Mutations in a minibinder against a DUF3892 domain

An isoleucine on one strand of the target, a DUF3892 domain-containing protein from Micrococcales, lies beneath four hydrophobic side chains of the starting 86-residue minibinder. The binder's second and third helices cover this patch, while the loop between them reaches more polar surface. All structures and binding outcomes here are computed predictions, not measurements.

Target: MRYIRAVHVDSPGTRNEHISSVKYTFSTSGAVFAATRDGVAAEIRAGHIYRTHNDQTGAEAPVIAATSMSGRPYITTIADGRESNNLLGLPRF

Starting binder: SSNMTIAEMEAELLYFGGDDGEKELKERKETIEWFKKALERLKKGEPIKEPQVTIADLEEVIAAAEAGMERYKKLYEAYKAAKAAQ

Here is the predicted structure of the unmutated complex.
């Protein structure tokens, strides 16, 4: 399991499509790795599992790859009806 | 997979999901179940929070996640067998 802990966003940084890269860990603590959005999307298609992990709330959500209206890959989360910014609400770097 | 040392198996386990194989398999199953529930909601015409996510997107992610879990399971079972033979 790979836990996304932080996101880098391009301006305006208001939508998941604006996420350009992430920082992740293989446990809830441990060494931090970096990946581009396109890299995360490719890894999901290769069978790797990504979940968000918010250190302040303890909230986790599974991450999927999708295609934006412009045809570019982006990452997003599946939330169970509860509102949250599972990716955009993570610490930014 | 074949002819790997125990150390190489441990490195592969860490790359794919870490060395706690029972926890990793459980978490993978839970995640796949989440995707399947979202897929069933879309098939029923029920909204999900991500309107750009399609049935095809979820089917692709579920298939990839199931294949990835099967790969991890085989590696973990081989690792357990190799450790037991030490």
């Amino acid at each position: 399991m790979r836990y996304i802990r932080a996101v880098h966003v391009d301006s305006p940084g208001t939508r998941n499509e604006h996420i350009s890269s992430v920082k992740y860990t293989f446990s809830t603590s441990g060494a931090v790795f970096a990946a581009t959005r396109d890299g995360v999307a490719a890894e999901i298609r290769a069978g790797h599992i990504y979940r968000t992990h918010n250190d302040q709330t303890g909230a986790e959500a599974p991450v999927i790859a999708a295609t934006s209206m412009s045809g570019r890959p982006y990452i997003t989360t599946i939330a169970d009806g509860r509102e949250s910014n599972n990716l955009l609400g993570l610490p930014r770097f | 997979s074949s002819n790997m040392t125990i150390a190489e198996m441990e490195a592969e386990l860490l790359y794919f999901g870490g060395d706690d194989g029972e926890k990793e398999l459980k978490e993978r199953k839970e995640t796949i179940e989440w995707f399947k529930k979202a897929l069933e909601r879309l098939k029923k015409g029920e909204p999900i929070k991500e309107p750009q996510v399609t049935i095809a997107d979820l089917e692709e992610v579920i298939a990839a996640a199931e294949a990835g879990m099967e790969r991890y399971k085989k590696l973990y079972e081989a690792y357990k067998a190799a450790k037991a033979a030490q």

Each round mutates the best design so far, called the template, and is compared with it.

1. Provided leucine stands in place of Gln52 and aspartate in place of Leu58, the binder's predicted hold loosens. In the loop, Leu52 gives up hydrogen bonds to target Glu17 and the Met69 backbone, making one backbone bond to Tyr74 instead. On helix 3, Asp58 puts a charge against target Ile64, probably a poor match. Either could be responsible, and neither is kept.

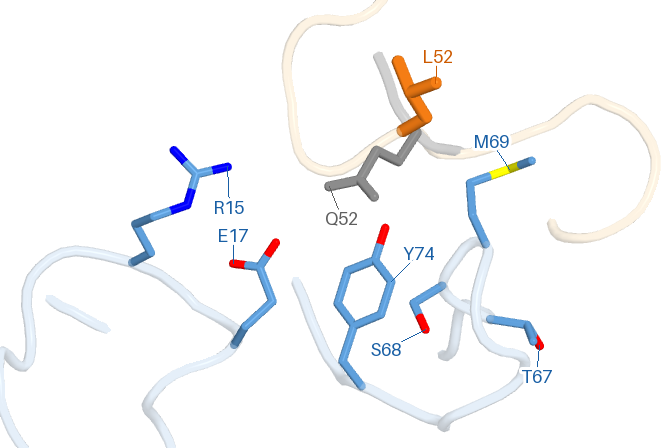
Leucine (orange) in place of Gln52 (gray), with target residues including Glu17, Met69 and Tyr74 in blue. These views use one predicted model apiece and draw its polar contacts as dashes; only those that persist from model to model count as bonds in the text.

2. The next pair is tyrosine in place of Arg41 and threonine in place of Ala65, and the result is modelled to bind about as tightly as the template. Tyr41, on helix 2, rests against target Asp80 and Gly81, and Thr65, on helix 3, meets target Ile49. Hydrogen bonds to target Tyr3 and Thr76 disappear, perhaps cancelling those gains. The template stays.

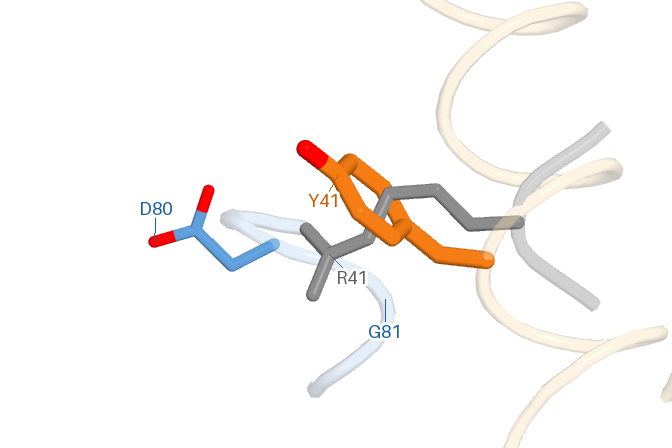
Tyrosine in place of Arg41, beside target Asp80 and Gly81.

3. With methionine in place of Tyr15 and valine in place of Ala64, predicted binding improves. Met15, on helix 1, keeps the backbone bond to target Arg2 but leaves His48. Val64, on helix 3, offers target Arg45 more nonpolar surface. Meanwhile, binder Glu27, Glu30 and Thr31 engage target Arg51 through two hydrogen bonds and a salt bridge, which may explain the gain. Neither mutation can be credited alone, and both enter the template.

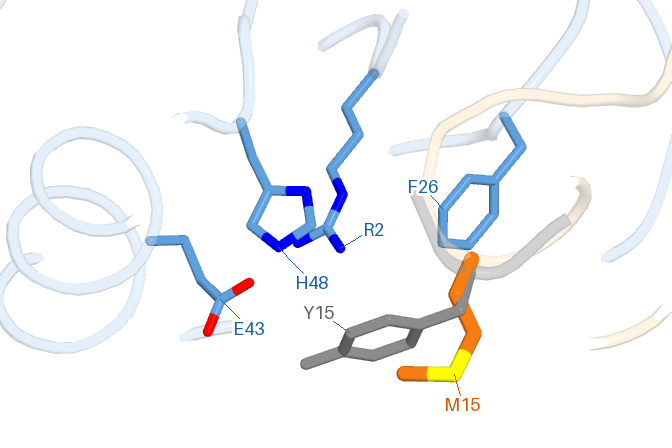
Methionine in place of Tyr15, with target Arg2, Phe26, Glu43 and His48.

4. When you put methionine in place of Phe16 and aspartate in place of Glu50, computed affinity rises. In the template, loop residue Glu50 contacts target Thr77 and the Ala79 backbone. The shorter aspartate instead lies against target Tyr74 and Thr76 and hydrogen bonds to both. Met16, on helix 1, largely withdraws from target His48, so the loop seems the likelier source of improvement. Both are carried forward.

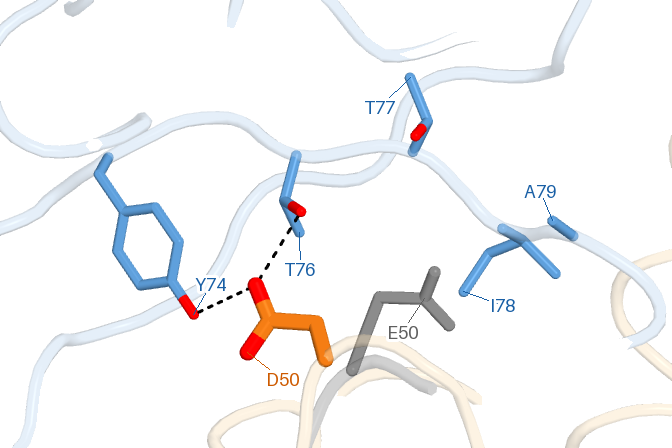
Aspartate in place of Glu50, near target Tyr74, Thr76, Thr77 and Ala79.

5. The variant with histidine in place of Lys23 and tyrosine in place of Phe35 is expected to bind about as well as the template. Both sit on helix 2, where position 23 only grazes target Tyr3 either way. Tyr35 preserves the ring's packing against target Pro62, Val63 and Ile78 and adds a hydrogen bond to the Val63 backbone, without evident benefit. Neither is adopted.

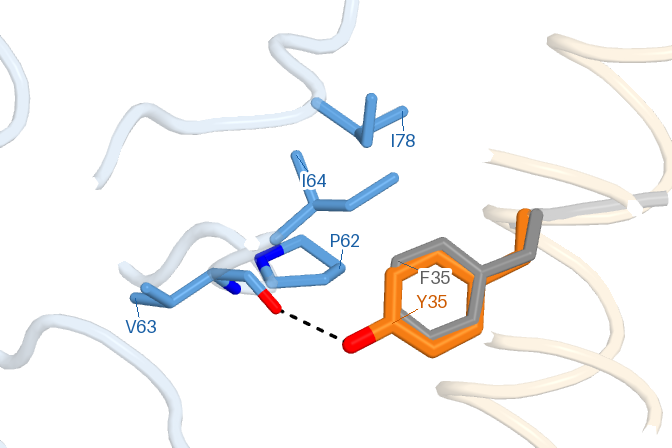
Tyrosine in place of Phe35, with target Pro62, Val63, Ile64 and Ile78.

6. Provided asparagine is in place of Thr31 and glycine in place of Gln52, the modelled hold stays about the same. Glycine surrenders the loop's hydrogen bonds to target Glu17, Met69 and Tyr74. On helix 2, Asn31 keeps the bond to target Arg51, adds one to the Tyr50 backbone and touches Pro62. That may compensate, or the glutamine may matter less than its contacts suggest. The template is unchanged.

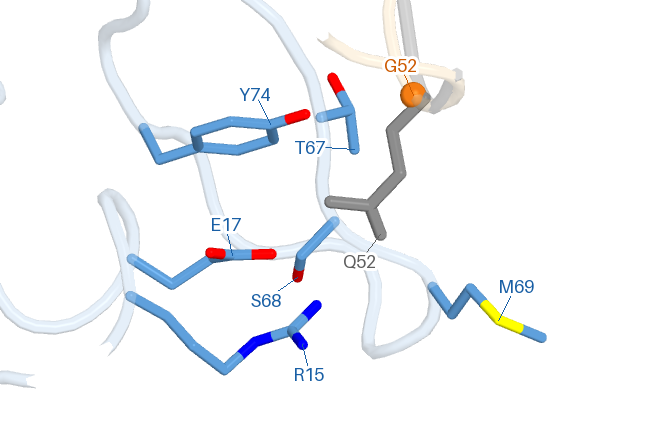
Glycine in place of Gln52, near target Glu17, Ser68, Met69 and Tyr74.

7. Here the pair is asparagine in place of Phe35 and phenylalanine in place of Arg71, and the prediction is a far looser binder. Small, polar Asn35 scarcely reaches the hydrophobic patch that the ring covered. On helix 3, Phe71 cannot supply the arginine's hydrogen bond to the backbone of target Ala46. Both losses plausibly count, and the pair is dropped.

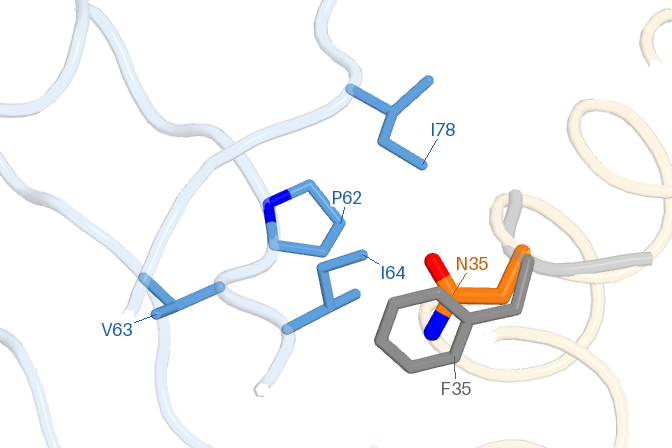
Asparagine in place of Phe35, with target Pro62, Val63, Ile64 and Ile78.

8. With tryptophan in place of Glu27 and methionine in place of Phe35, computed binding holds roughly steady. Trp27, on helix 2, retains the bonds to target Tyr3 and Arg51 and spreads onto Arg2, Ile49 and Tyr50. Met35 leaves the ring's partners for target Ile64, still a hydrophobic contact. Lost hydrogen bonds to target Gly47 and Tyr74 may offset the extra packing. Neither mutation is retained.

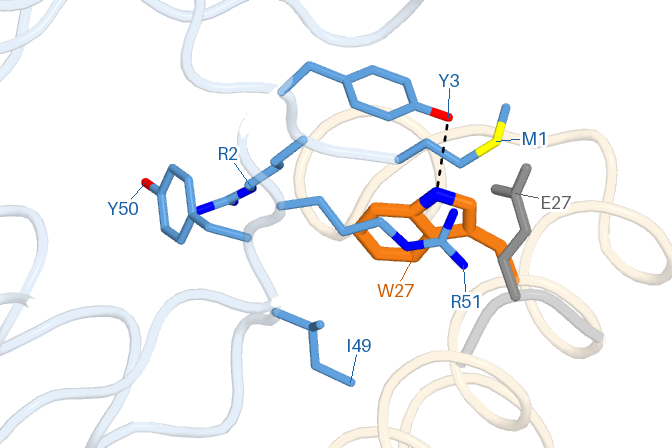
Tryptophan in place of Glu27, among target Met1, Arg2, Tyr3, Ile49, Tyr50 and Arg51.

9. When you put phenylalanine in place of Glu24 and glutamine in place of Phe35, predicted affinity falls sharply. In the template, these helix 2 residues respectively bond to the backbone of target Met1 and cover the patch around target Pro62. The variant cannot be placed reliably on the target, so there are no new contacts to interpret. It is set aside.

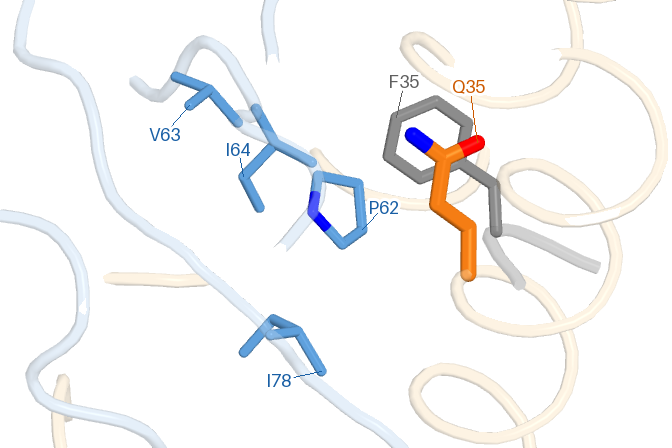
Glutamine in place of Phe35, with target Pro62, Val63, Ile64 and Ile78.

10. The variant with aspartate in place of Glu60 and tyrosine in place of Val64 should roughly match the template in modelled binding. On helix 3, Asp60 loses only a marginal contact with target Arg45, while Tyr64 stays on that arginine and extends to target Ile44. There appears to be room for a ring here, but the template stands.

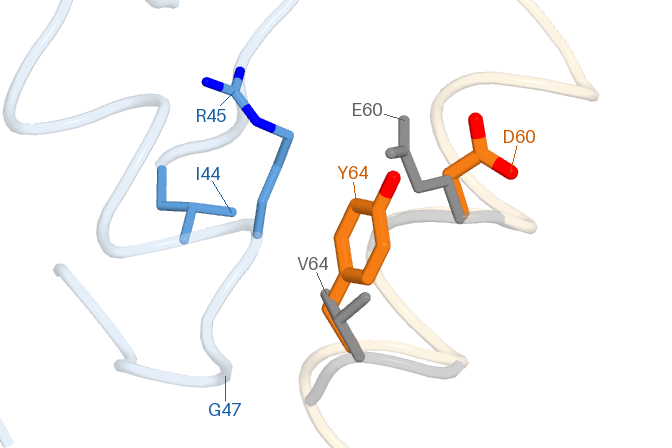
Tyrosine in place of Val64 and aspartate in place of Glu60, near target Ile44, Arg45 and Gly47.

11. Provided proline is in place of Asp50 and lysine in place of Arg71, the predicted hold loosens greatly. Proline still touches target Thr76 but cannot hydrogen bond to it or Tyr74, and nearby binder Gln52 loses its bond to target Glu17. Lys71 keeps the positive charge yet loses target Ala46, suggesting that this contact needs arginine's reach or geometry. Both are discarded.

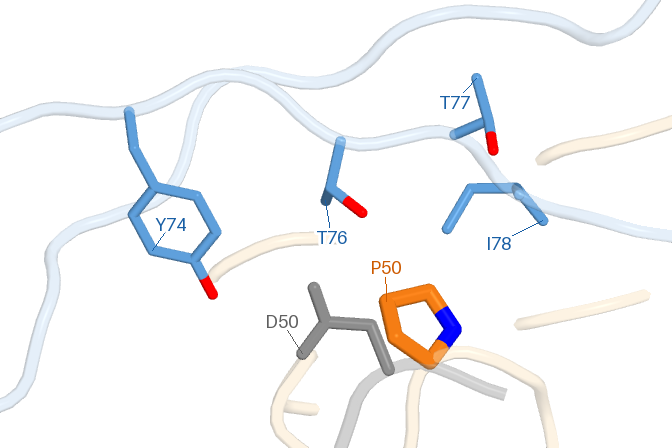
Proline in place of Asp50, beside target Tyr74, Thr76, Thr77 and Ile78.

12. Now it is phenylalanine in place of Gly18 and valine in place of Gln52, and the computed result is a much looser binder. Val52 keeps only packing against target Tyr74, and binder Glu30 loses its salt bridge to target Arg51. Loop position 18 makes no lasting contact either way. Since glycine at 52 is tolerated in round 6, lost glutamine bonds are an incomplete explanation, and either new residue may strain its loop. Neither is kept.

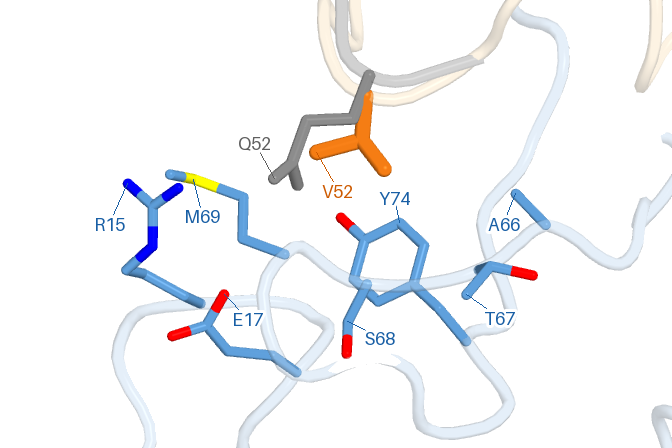
Valine in place of Gln52, near target Glu17, Ser68, Met69 and Tyr74.

13. With tryptophan in place of Asp57 and serine in place of Arg71, modelled binding weakens severely. On helix 3, Trp57 covers target Ile64, Ala65 and Ala66, which the aspartate only brushes, while Ser71 loses the bond to target Ala46. All three replacements of Arg71 accompany large drops, which implicates that position, although none is tested alone. The template remains.

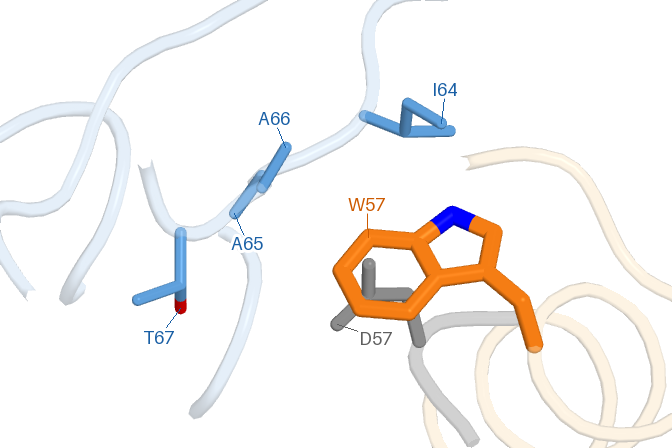
Tryptophan in place of Asp57, along target Ile64, Ala65, Ala66 and Thr67.

14. When you put histidine in place of Met16 and leucine in place of Val61, expected affinity falls steeply. His16 restores packing against target His48, and Leu61, on helix 3, meets target Ile64 just as valine does. However, binder Leu58 comes off that isoleucine, and binder Phe35 off target Val63. Crowding is possible, but the contacts hardly explain so large a drop. The pair is rejected.

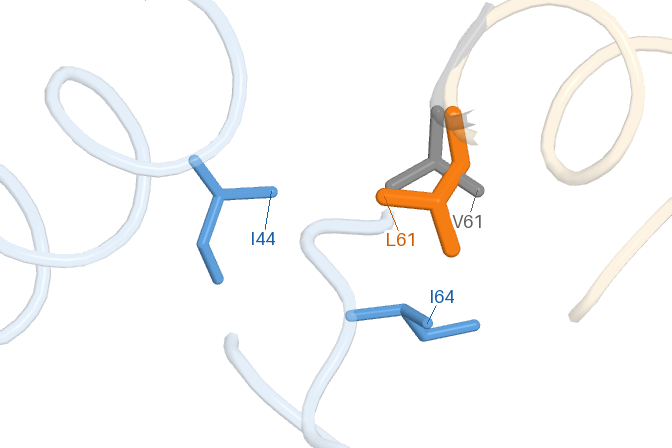
Leucine in place of Val61, with target Ile44 and Ile64.

15. The variant with valine in place of Gly17 and tryptophan in place of Val61 is predicted to bind far less tightly than the template. Val17, in the first loop, loses glycine's backbone bond to target Met1. Trp61 reaches beyond target Ile64 to Ile44, Arg45 and Ala65, yet binder Leu58 again loses its contact with the isoleucine, hinting that bulk at 61 disturbs its neighbors. Neither goes forward.

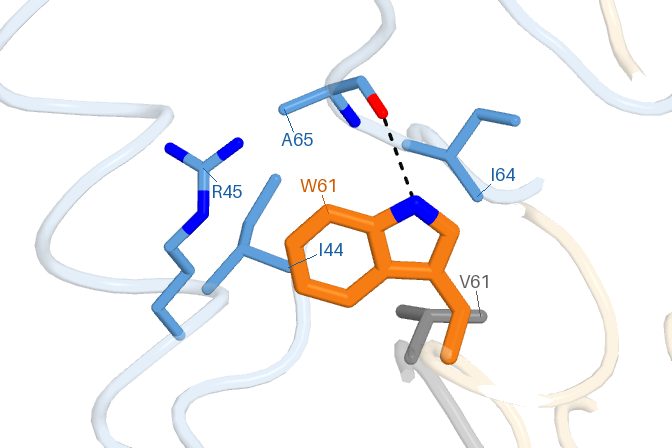
Tryptophan in place of Val61, with target Ile44, Arg45, Ile64 and Ala65.

16. Provided tryptophan is in place of Gly17 and phenylalanine in place of Asp50, the computed hold becomes much weaker. Trp17 preserves the backbone bond to target Met1 and adds packing against His48, while helix 1 rearranges its contacts. Phe50 abandons target Tyr74 and Thr76 for Glu83. Losing the aspartate's hydrogen bonds is a plausible cause, though replacing the glycine may also cost. The template is retained.

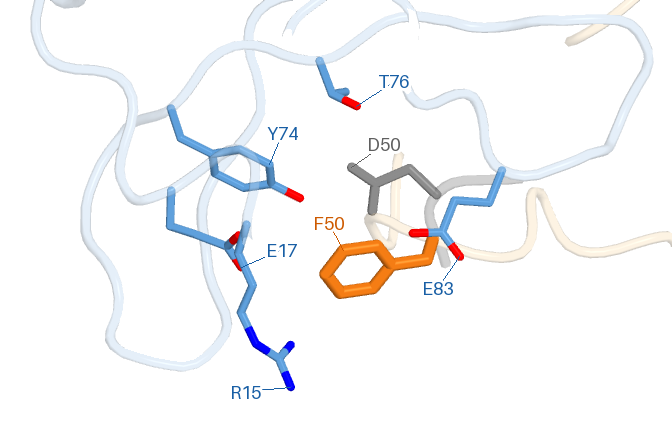
Phenylalanine in place of Asp50, near target Tyr74, Thr76 and Glu83.

17. This round pairs glutamate in place of Lys29 with tyrosine in place of the binder's Met69, and predicted binding is about as tight as the template's. These positions, on helices 2 and 3, have no persistent target contact before or after, which fits the neutral result. Neither is adopted.

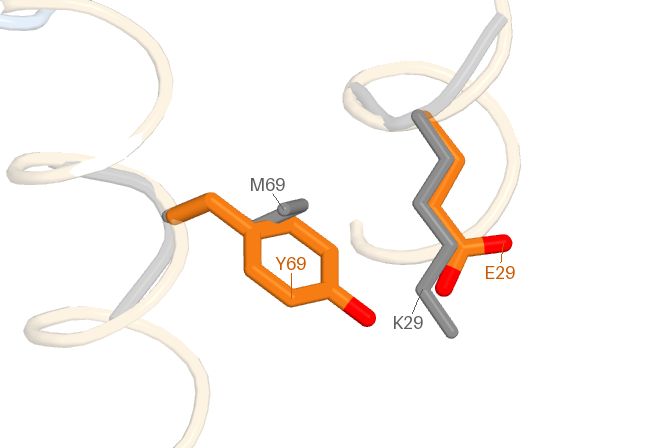
Glutamate in place of Lys29 and tyrosine in place of binder Met69, with no target residue near enough to draw.

The best design is the template from round 4, carrying Met15, Met16, Asp50 and Val64. It is predicted to bind far better than the start, with a confidently modelled interface.

Final binder: SSNMTIAEMEAELLMMGGDDGEKELKERKETIEWFKKALERLKKGEPIKDPQVTIADLEEVIAVAEAGMERYKKLYEAYKAAKAAQ

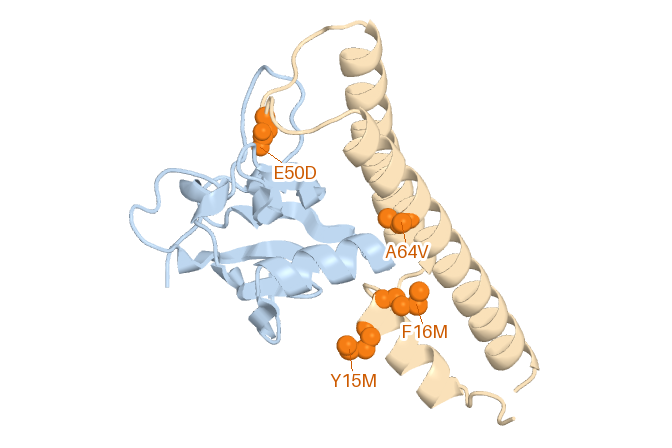
The final complex, with the target pale blue, the binder pale orange and side chains that differ from the start as orange spheres.

The predictions favor a hydrophobic center over target Pro62, Ile64 and Ile78, supplied by binder Trp34, Phe35, Val53, Leu58 and Val61. Binder position 35 accepts phenylalanine, tyrosine or methionine, whereas variants with a polar amide there fare badly. Position 61 seems to need compact valine, and a charge at 58 is best avoided. Position 64, against target Arg45, accommodates valine or tyrosine.

Around that center, they favor well-placed polar groups: binder Asp50 at target Tyr74 and Thr76, binder Arg71 at the target's Ala46 backbone, and binder Glu27, Glu30 and Thr31 around target Arg51. In the binder's loops, glycine is the safer choice at 17 and 18, and variants with glutamine or glycine at 52 outperform those with branched hydrophobic residues. Because the mutations come in pairs, these preferences remain inferences. Adding a large aromatic for extra contact never improves predicted binding in this series, and it is especially worth avoiding where it would replace Asp50, Val61 or Arg71 of the binder.